Q: The target is a DUF4911 domain-containing protein from Desulfitibacter: MNFDKEISILVKVATSEIDFLNKILEGYEGTALVTTENPQEGLVRLYTALSMKTMLLELLQKLPREVKVIDITE

The starting nanobody, numbered sequentially along its chain, is: DVQLVESGGGVVQPGGSLRLSCVASGYTVSLLVMGWYRQAPGKEREKVAHILTDGDTDYADSAKGRFTISRDESKNTVYLQMNSLRPEDTAAYYCRALNTVTGNSYWGQGTLVTVSS

Predicted structure:
Amino acid sequence: MNFDKEISILVKVATSEIDFLNKILEGYEGTALVTTENPQEGLVRLYTALSMKTMLLELLQKLPREVKVIDITE
Amino acid sequence: DVQLVESGGGVVQPGGSLRLSCVASGYTVSLLVMGWYRQAPGKEREKVAHILTDGDTDYADSAKGRFTISRDESKNTVYLQMNSLRPEDTAAYYCRALNTVTGNSYWGQGTLVTVSS
Repeated sequence: MNFDKEISILVKVATSEIDFLNKILEGYEGTALVTTENPQEGLVRLYTALSMKTMLLELLQKLPREVKVIDITE
Repeated sequence: DVQLVESGGGVVQPGGSLRLSCVASGYTVSLLVMGWYRQAPGKEREKVAHILTDGDTDYADSAKGRFTISRDESKNTVYLQMNSLRPEDTAAYYCRALNTVTGNSYWGQGTLVTVSS
């Protein structure tokens, strides 16, 4: 396993929630880099390390807003 | 473990249609994010479509209006209906299943689509 391997997680949120998601994840500095991939469709891509995958997925499930994971690219 | 078997690929003329099938075993497709990806020779693999556990769908810009992803839970199968096919749709098409709780994903072996006159 390469612990430093970069992965990305594509998520879908309501378009009104993109700014909330960005700000929350910025507050967890070093966990993920956040890029809005398609703001009209609510698509946001999170770049993180493979070793952080499980923790990031758990974080997303616990957020007070619905965040739908739709793709993981490794 | 989840196994995925794609079928339905072939050679078709421009403007034609194909329906790809992905039969899953080992897990219920409605509990996974199911998707179709494609890779043309010399190009990177790209997203085509996803269907989420709640039935919501997502399409690449190149597929919108021409392709439709759907699933049939009674057959544990996911489909990609491809209409108005163009030569640039020529690629190997892959089915993917993603368990969003575990982060595990599974890939089929692919089915070849060739669009040529």

A: All structures and mutation effects here are computed, not measured, with each effect inferred from how a prediction model scores the interface.

Q: What do the binder mutations V33I and V101I do?

A: V33 in CDR1 rests against target I70, while V101 in CDR3 only grazes target L57 and Q61. The pair is predicted to stabilize the complex and enters the parent sequence, the basis for the next comparison. I33 keeps the I70 contact and I101 gains a backbone hydrogen bond to Q61, although binder Y37 and D56 lose their links to target D71 and K12, respectively. The larger side chains may fill the interface more fully.

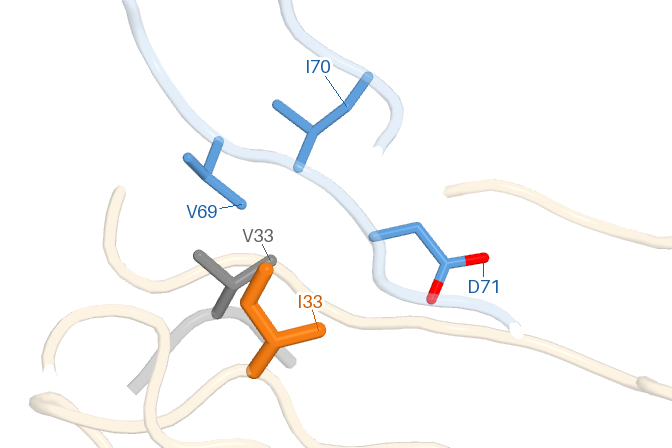
V33I is shown beside target V69, I70 and D71, with the old side chain gray, the new one orange and target residues blue. These views use one predicted model apiece and draw its polar contacts as dashes; only those that persist from model to model count as bonds in the text.

Q: What about H50Y, L52E and L98M?

A: In CDR2, H50 touches target D71 and L52 touches target I70. L98 in CDR3 lies against target D71 and I72. This variant scores far below the parent sequence. It cannot be placed reliably on the target, perhaps because three packing contacts change at once.

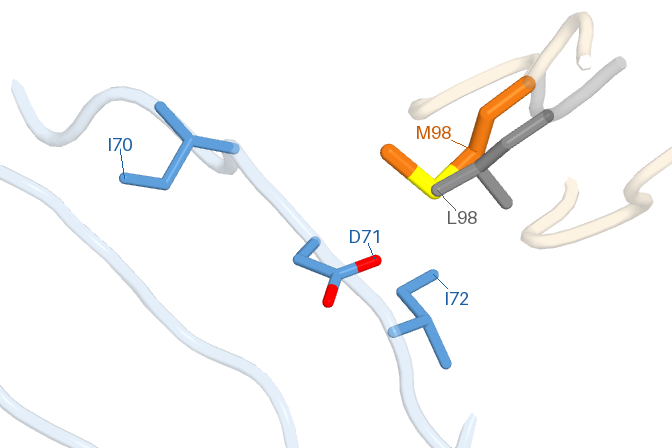
L98M is shown with target I70, D71 and I72.

Q: How does L98F fare with G103D?

A: Both are in CDR3, where L98 meets target D71 and I72, and the G103 backbone hydrogen-bonds to target K53. The step is predicted to be very harmful, leaving no dependable binding geometry. Glycine fits tight spaces and unusual backbone angles that aspartate may not, though the phenylalanine ring could also interfere.

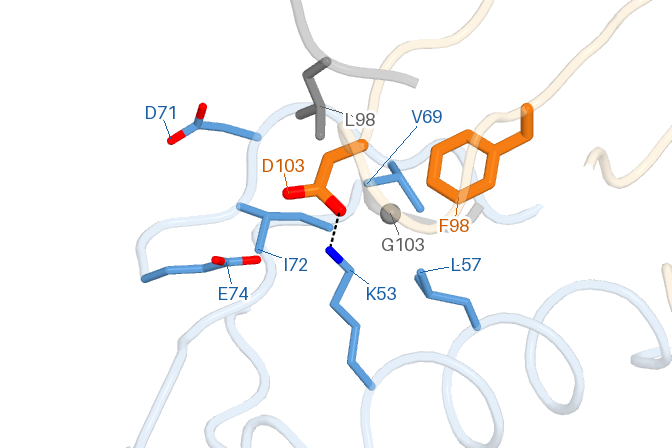
G103D and L98F appear near target K53, L57, D71 and I72.

Q: And G103D with R96M?

A: Besides the G103 bond to target K53, this involves CDR3 residue R96, which forms a salt bridge with target D71 and a hydrogen bond to the backbone of target I72. Binding is predicted to diminish sharply, and the nanobody's placement is uncertain. Methionine can make neither of arginine's interactions, but its effect cannot be separated from that of G103D.

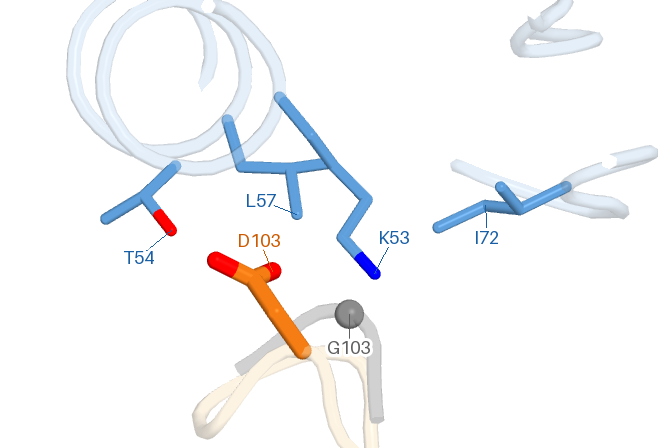
G103D is overlaid on the parent's pose near target K53, T54 and L57.

Q: What happens with L98P and G103S?

A: These again replace the leucine against target D71 and I72 and the glycine bonded to target K53. The result is far inferior by the score, with no trustworthy pose. Adding proline while removing glycine restricts the backbone, which may distort CDR3.

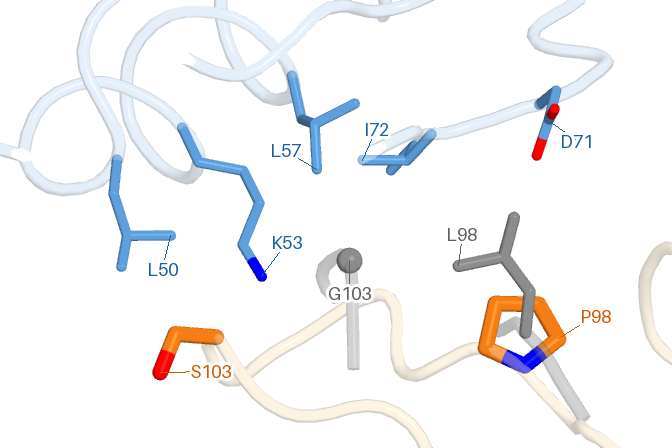
G103S and L98P are overlaid on the parent's pose beside target K53, D71 and I72.

Q: And L98Y with G103L?

A: The same contacts with target D71, I72 and K53 are at stake. The pair is predicted to destabilize the complex greatly. No clear arrangement emerges, possibly because the loop cannot accommodate the added bulk.

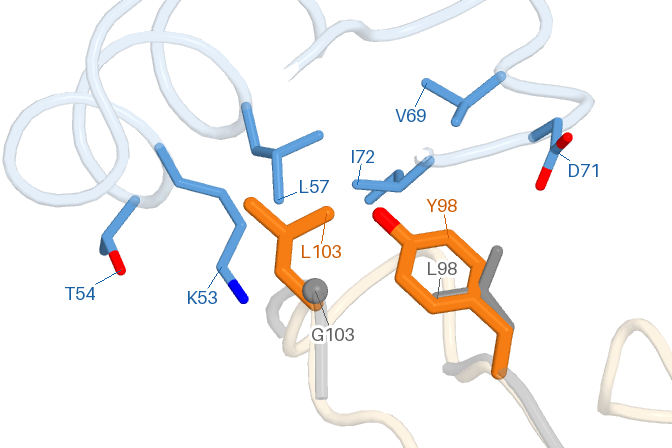
G103L and L98Y are overlaid on the parent's pose near target K53, L57, D71 and I72.

Q: What comes of L52I, T100S and S105I?

A: L52 contacts target I70. In CDR3, T100 contacts target V69 and S105 has no consistent partner. Together the mutations are predicted to boost binding strongly, and all three join the parent sequence. I52 and S100 retain their partners, I105 reaches target I72 and E74, and binder framework residue K47 gains a salt bridge with target D71. The added nonpolar surface of I105 is a plausible contributor, though this step does not isolate it.

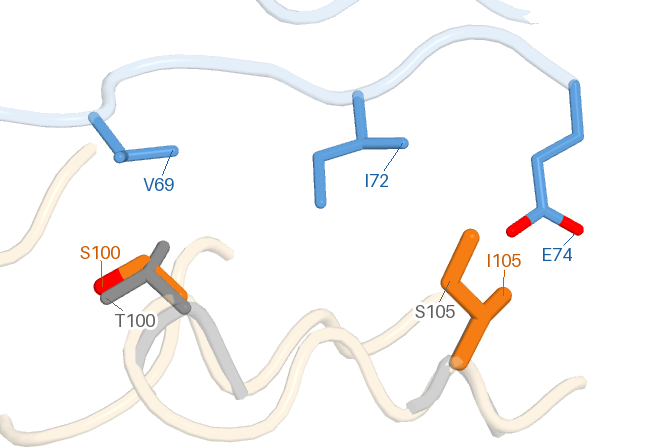
T100S and S105I are shown with target V69, I72 and E74.

Q: How do R96S and G103A compare with that parent sequence?

A: R96 holds target D71 and the I72 backbone, and G103 bonds to target K53. The variant scores far lower and has no reliable placement. Serine is uncharged and probably too short to stand in for arginine, and even alanine's methyl group might crowd the glycine site.

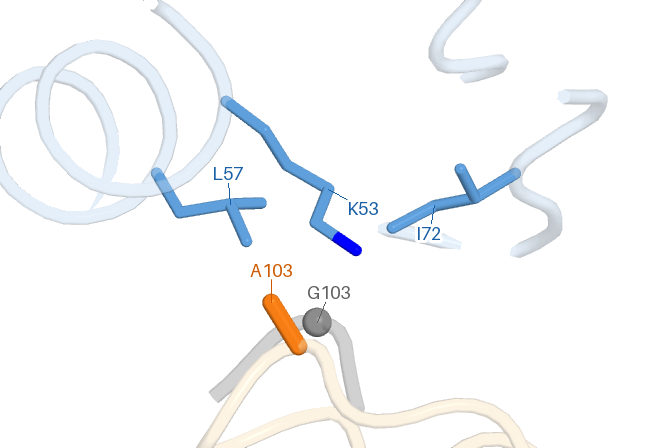
G103A is overlaid on the parent's pose beside target K53, L57 and I72.

Q: What about I52L, S100E and I101P?

A: These binder positions meet target I70, V69 and Q61, respectively. The combination is predicted to be harmful. All three contacts survive, but binder K47 loses its salt bridge with target D71. That loss, or stiffening of CDR3 by proline, may account for the decline.

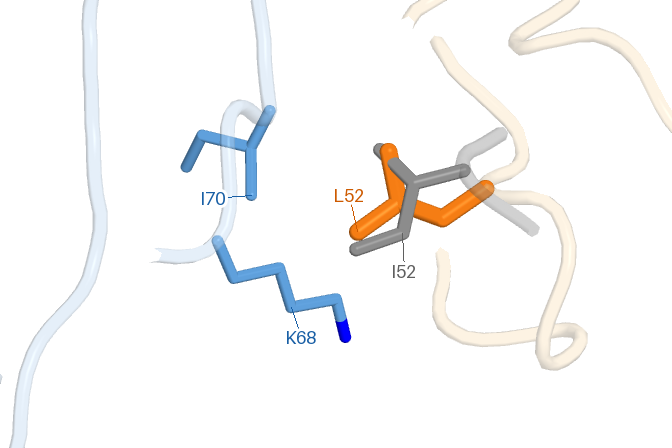
I52L appears beside target K68 and I70.

Q: What do I52A and D54E do in CDR2?

A: I52 leans on target I70, and D54 forms a salt bridge with target K68. This step is predicted to diminish binding. E54 preserves the bridge, whereas A52 has no lasting target contact, suggesting that alanine is too short to cover I70.

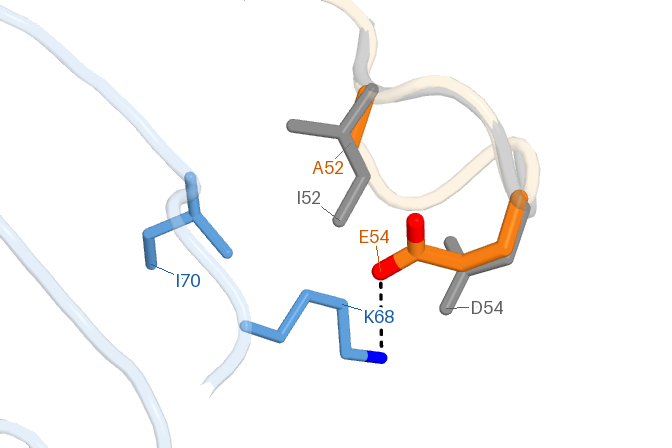
D54E and I52A are shown with target K68 and I70.

Q: And I33V, I52M and R96K?

A: Both isoleucines touch target I70, while R96 engages target D71 and I72. The variant is inferior by the score. The replacements keep those contacts, and binder Y37 and D56 regain their links to target D71 and K12. However, binder K47 loses its bridge, and binder D54 sits close to the likewise negative target E66. These electrostatic costs may outweigh the gains.

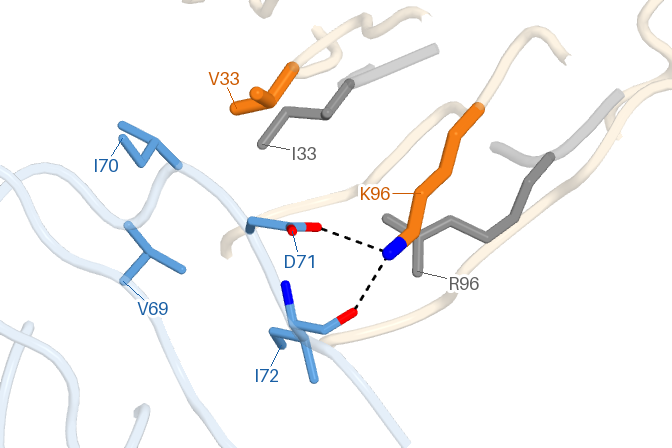
R96K and I33V appear alongside target V69 through I72.

Q: How does R96I fare with I101L?

A: R96 bonds to target D71 and I72, and the I101 backbone to target Q61. The mutations are predicted to destabilize the complex severely, and its geometry is unresolved. Isoleucine offers neither a charge nor a side-chain hydrogen bond, so losing arginine is a likely cause, although I101L may contribute.

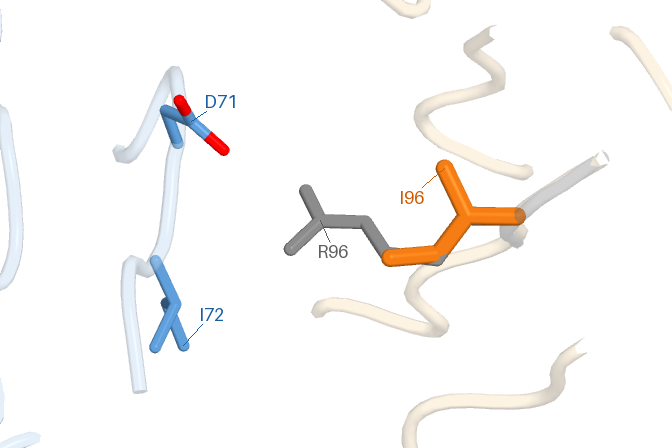
R96I is overlaid on the parent's pose near target D71 and I72.

Q: What if I33V and I105S restore two starting residues?

A: I33 sits against target I70, and I105 against target I72 and E74. The reversion scores far below the parent sequence. V33 still touches I70, but S105 has no stable partner, and binder H50 loses contact with target D71. This fits a useful packing role for I105, without ruling out a cost from I33V.

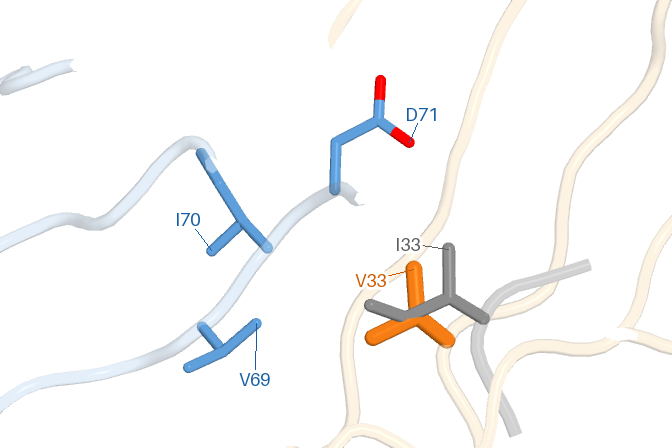
I33V is shown with target V69, I70 and D71.

Q: What follows from I33L, L98F and T102S?

A: I33 contacts target I70, L98 contacts target D71 and I72, and T102 in CDR3 just brushes target T54 and L57. The set is predicted to be very harmful, with no credible pose to inspect. Both variants containing L98F fare poorly, hinting that a rigid ring fits badly there, but each carries other mutations.

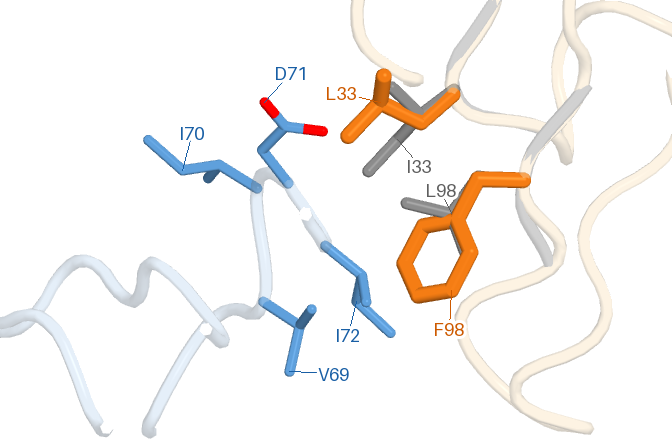
L98F and I33L are overlaid on the parent's pose beside target V69 through I72.

Q: What about S100D, I101V and G103D?

A: S100 touches target V69, while the I101 and G103 backbones bond to target Q61 and K53. Predicted binding diminishes greatly, and the new contacts cannot be assigned. Aspartate is costly to bury beside nonpolar residues, and replacing glycine may also disturb the loop.

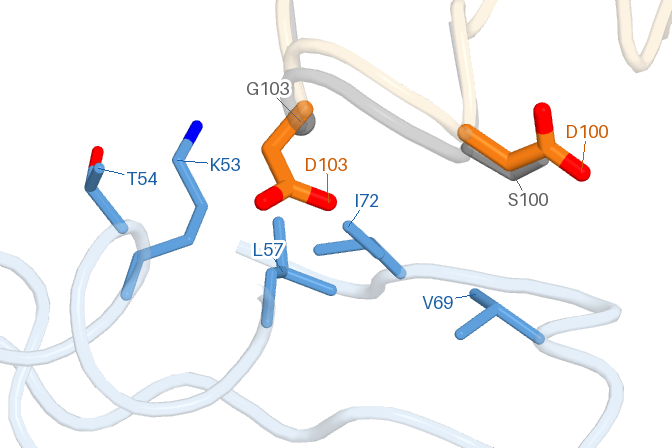
G103D and S100D are overlaid on the parent's pose near target K53, L57 and V69.

Q: How do L98I and T102I turn out?

A: L98 spans target D71 and I72, and T102 skims target T54 and L57. The pair scores below the parent sequence. I98 retains only I72, and I102 stays at the fringe, although binder I33 gains contact with target V69. Isoleucine branches closer to the backbone than leucine, which may fit position 98 less well.

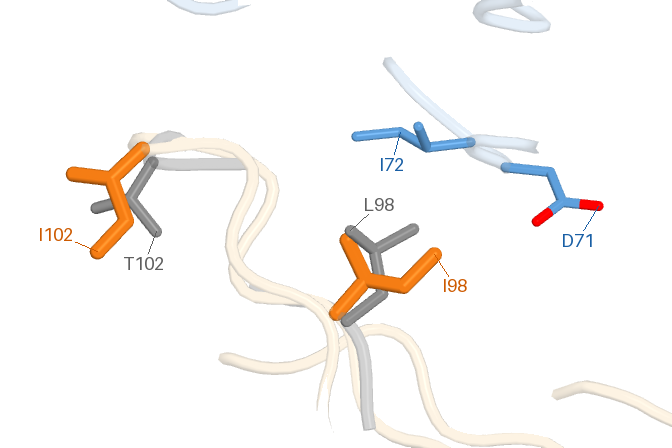
L98I and T102I are shown with target D71 and I72.

Q: And I52E together with L98I and T102I?

A: In the parent sequence, I52 meets target I70, L98 meets target D71 and I72, and T102 lightly touches target T54 and L57. This variant is far inferior by the score. E52 touches I70 and forms a salt bridge with target K68, I98 contacts both D71 and I72, and I102 remains peripheral. Only I52E distinguishes this step from the previous one, so it appears to add a penalty. The contacts do not explain why, though partly burying a charge could.

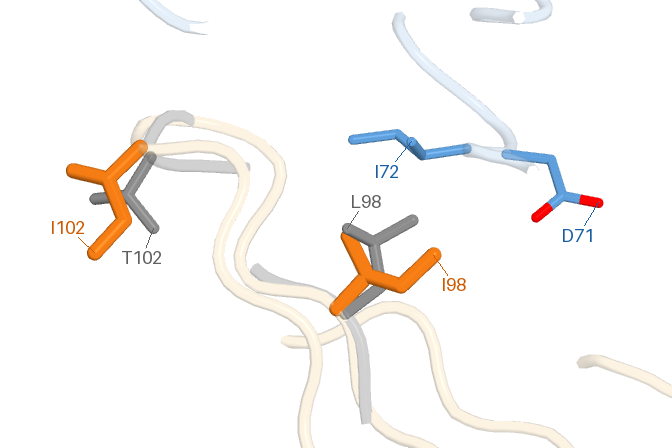
L98I and T102I appear with target D71 and I72.

Q: What happens with I52F and I101H?

A: I52 rests on target I70, and the I101 backbone bonds to target Q61. The step is predicted to destabilize the complex greatly. With no dependable structure, the cause is unclear, though either ring might be hard to accommodate.

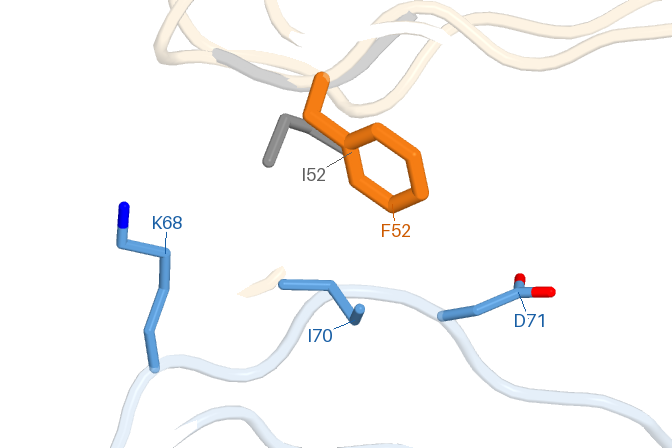
I52F is overlaid on the parent's pose beside target K68, I70 and D71.

Q: And I52Y with I101H?

A: The same isoleucines, contacting target I70 and Q61, are replaced. The pair is predicted to be harmful, though less so than the previous one. Y52 touches I70, and H101 keeps the backbone bond while also resting against Q61, but binder K47 loses its bridge to target D71. The two variants differ only by tyrosine's hydroxyl, so ring size alone cannot explain the larger drop with phenylalanine. The polar tip may suit a partly exposed site.

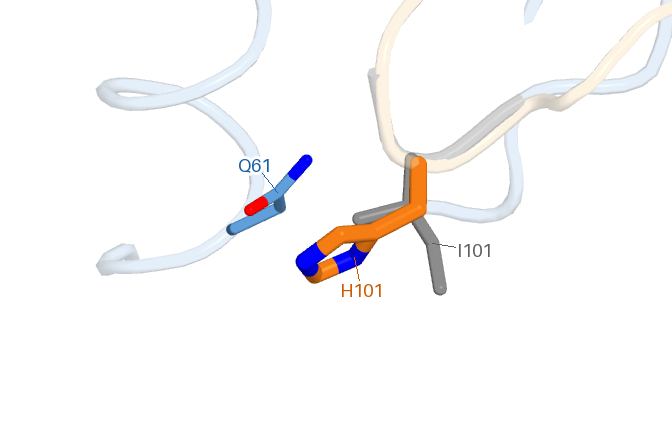
I101H is shown beside target Q61.

Q: Which design is best overall?

A: The parent sequence carrying V33I, L52I, T100S, V101I and S105I scores far above the starting nanobody and has a confidently predicted interface. Its sequence is: DVQLVESGGGVVQPGGSLRLSCVASGYTVSLLIMGWYRQAPGKEREKVAHIITDGDTDYADSAKGRFTISRDESKNTVYLQMNSLRPEDTAAYYCRALNSITGNIYWGQGTLVTVSS

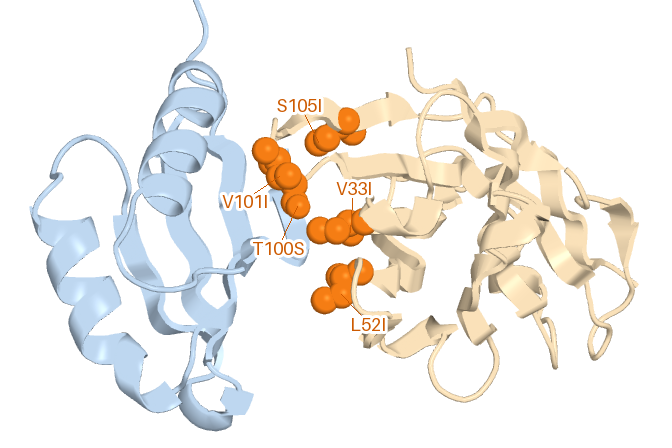
The whole final complex is shown with the target pale blue, the binder pale orange and side chains that differ from the start as orange spheres.

Q: What does this target want from a binder?

A: The predictions favor aliphatic side chains along the target strand from K68 to I72: binder I33 and I52 against I70, L98 against D71 and I72, and I105 against I72 and nearby E74, with a small S100 beside V69. They also favor complementary charges, with binder R96 and K47 pairing with target D71, and binder D54 with target K68. Backbone hydrogen bonds from binder I101 and G103 reach the target's helical residues Q61 and K53.

The predictions argue against uncharged residues at binder position 96, replacing L98 or G103, returning position 105 to serine, and putting tiny, acidic or aromatic side chains at 52. Because the mutations come in groups, most of these preferences are inferences. Overall, the predictions favor close nonpolar packing around the existing polar bonds, and an extra salt bridge does not by itself ensure a better score.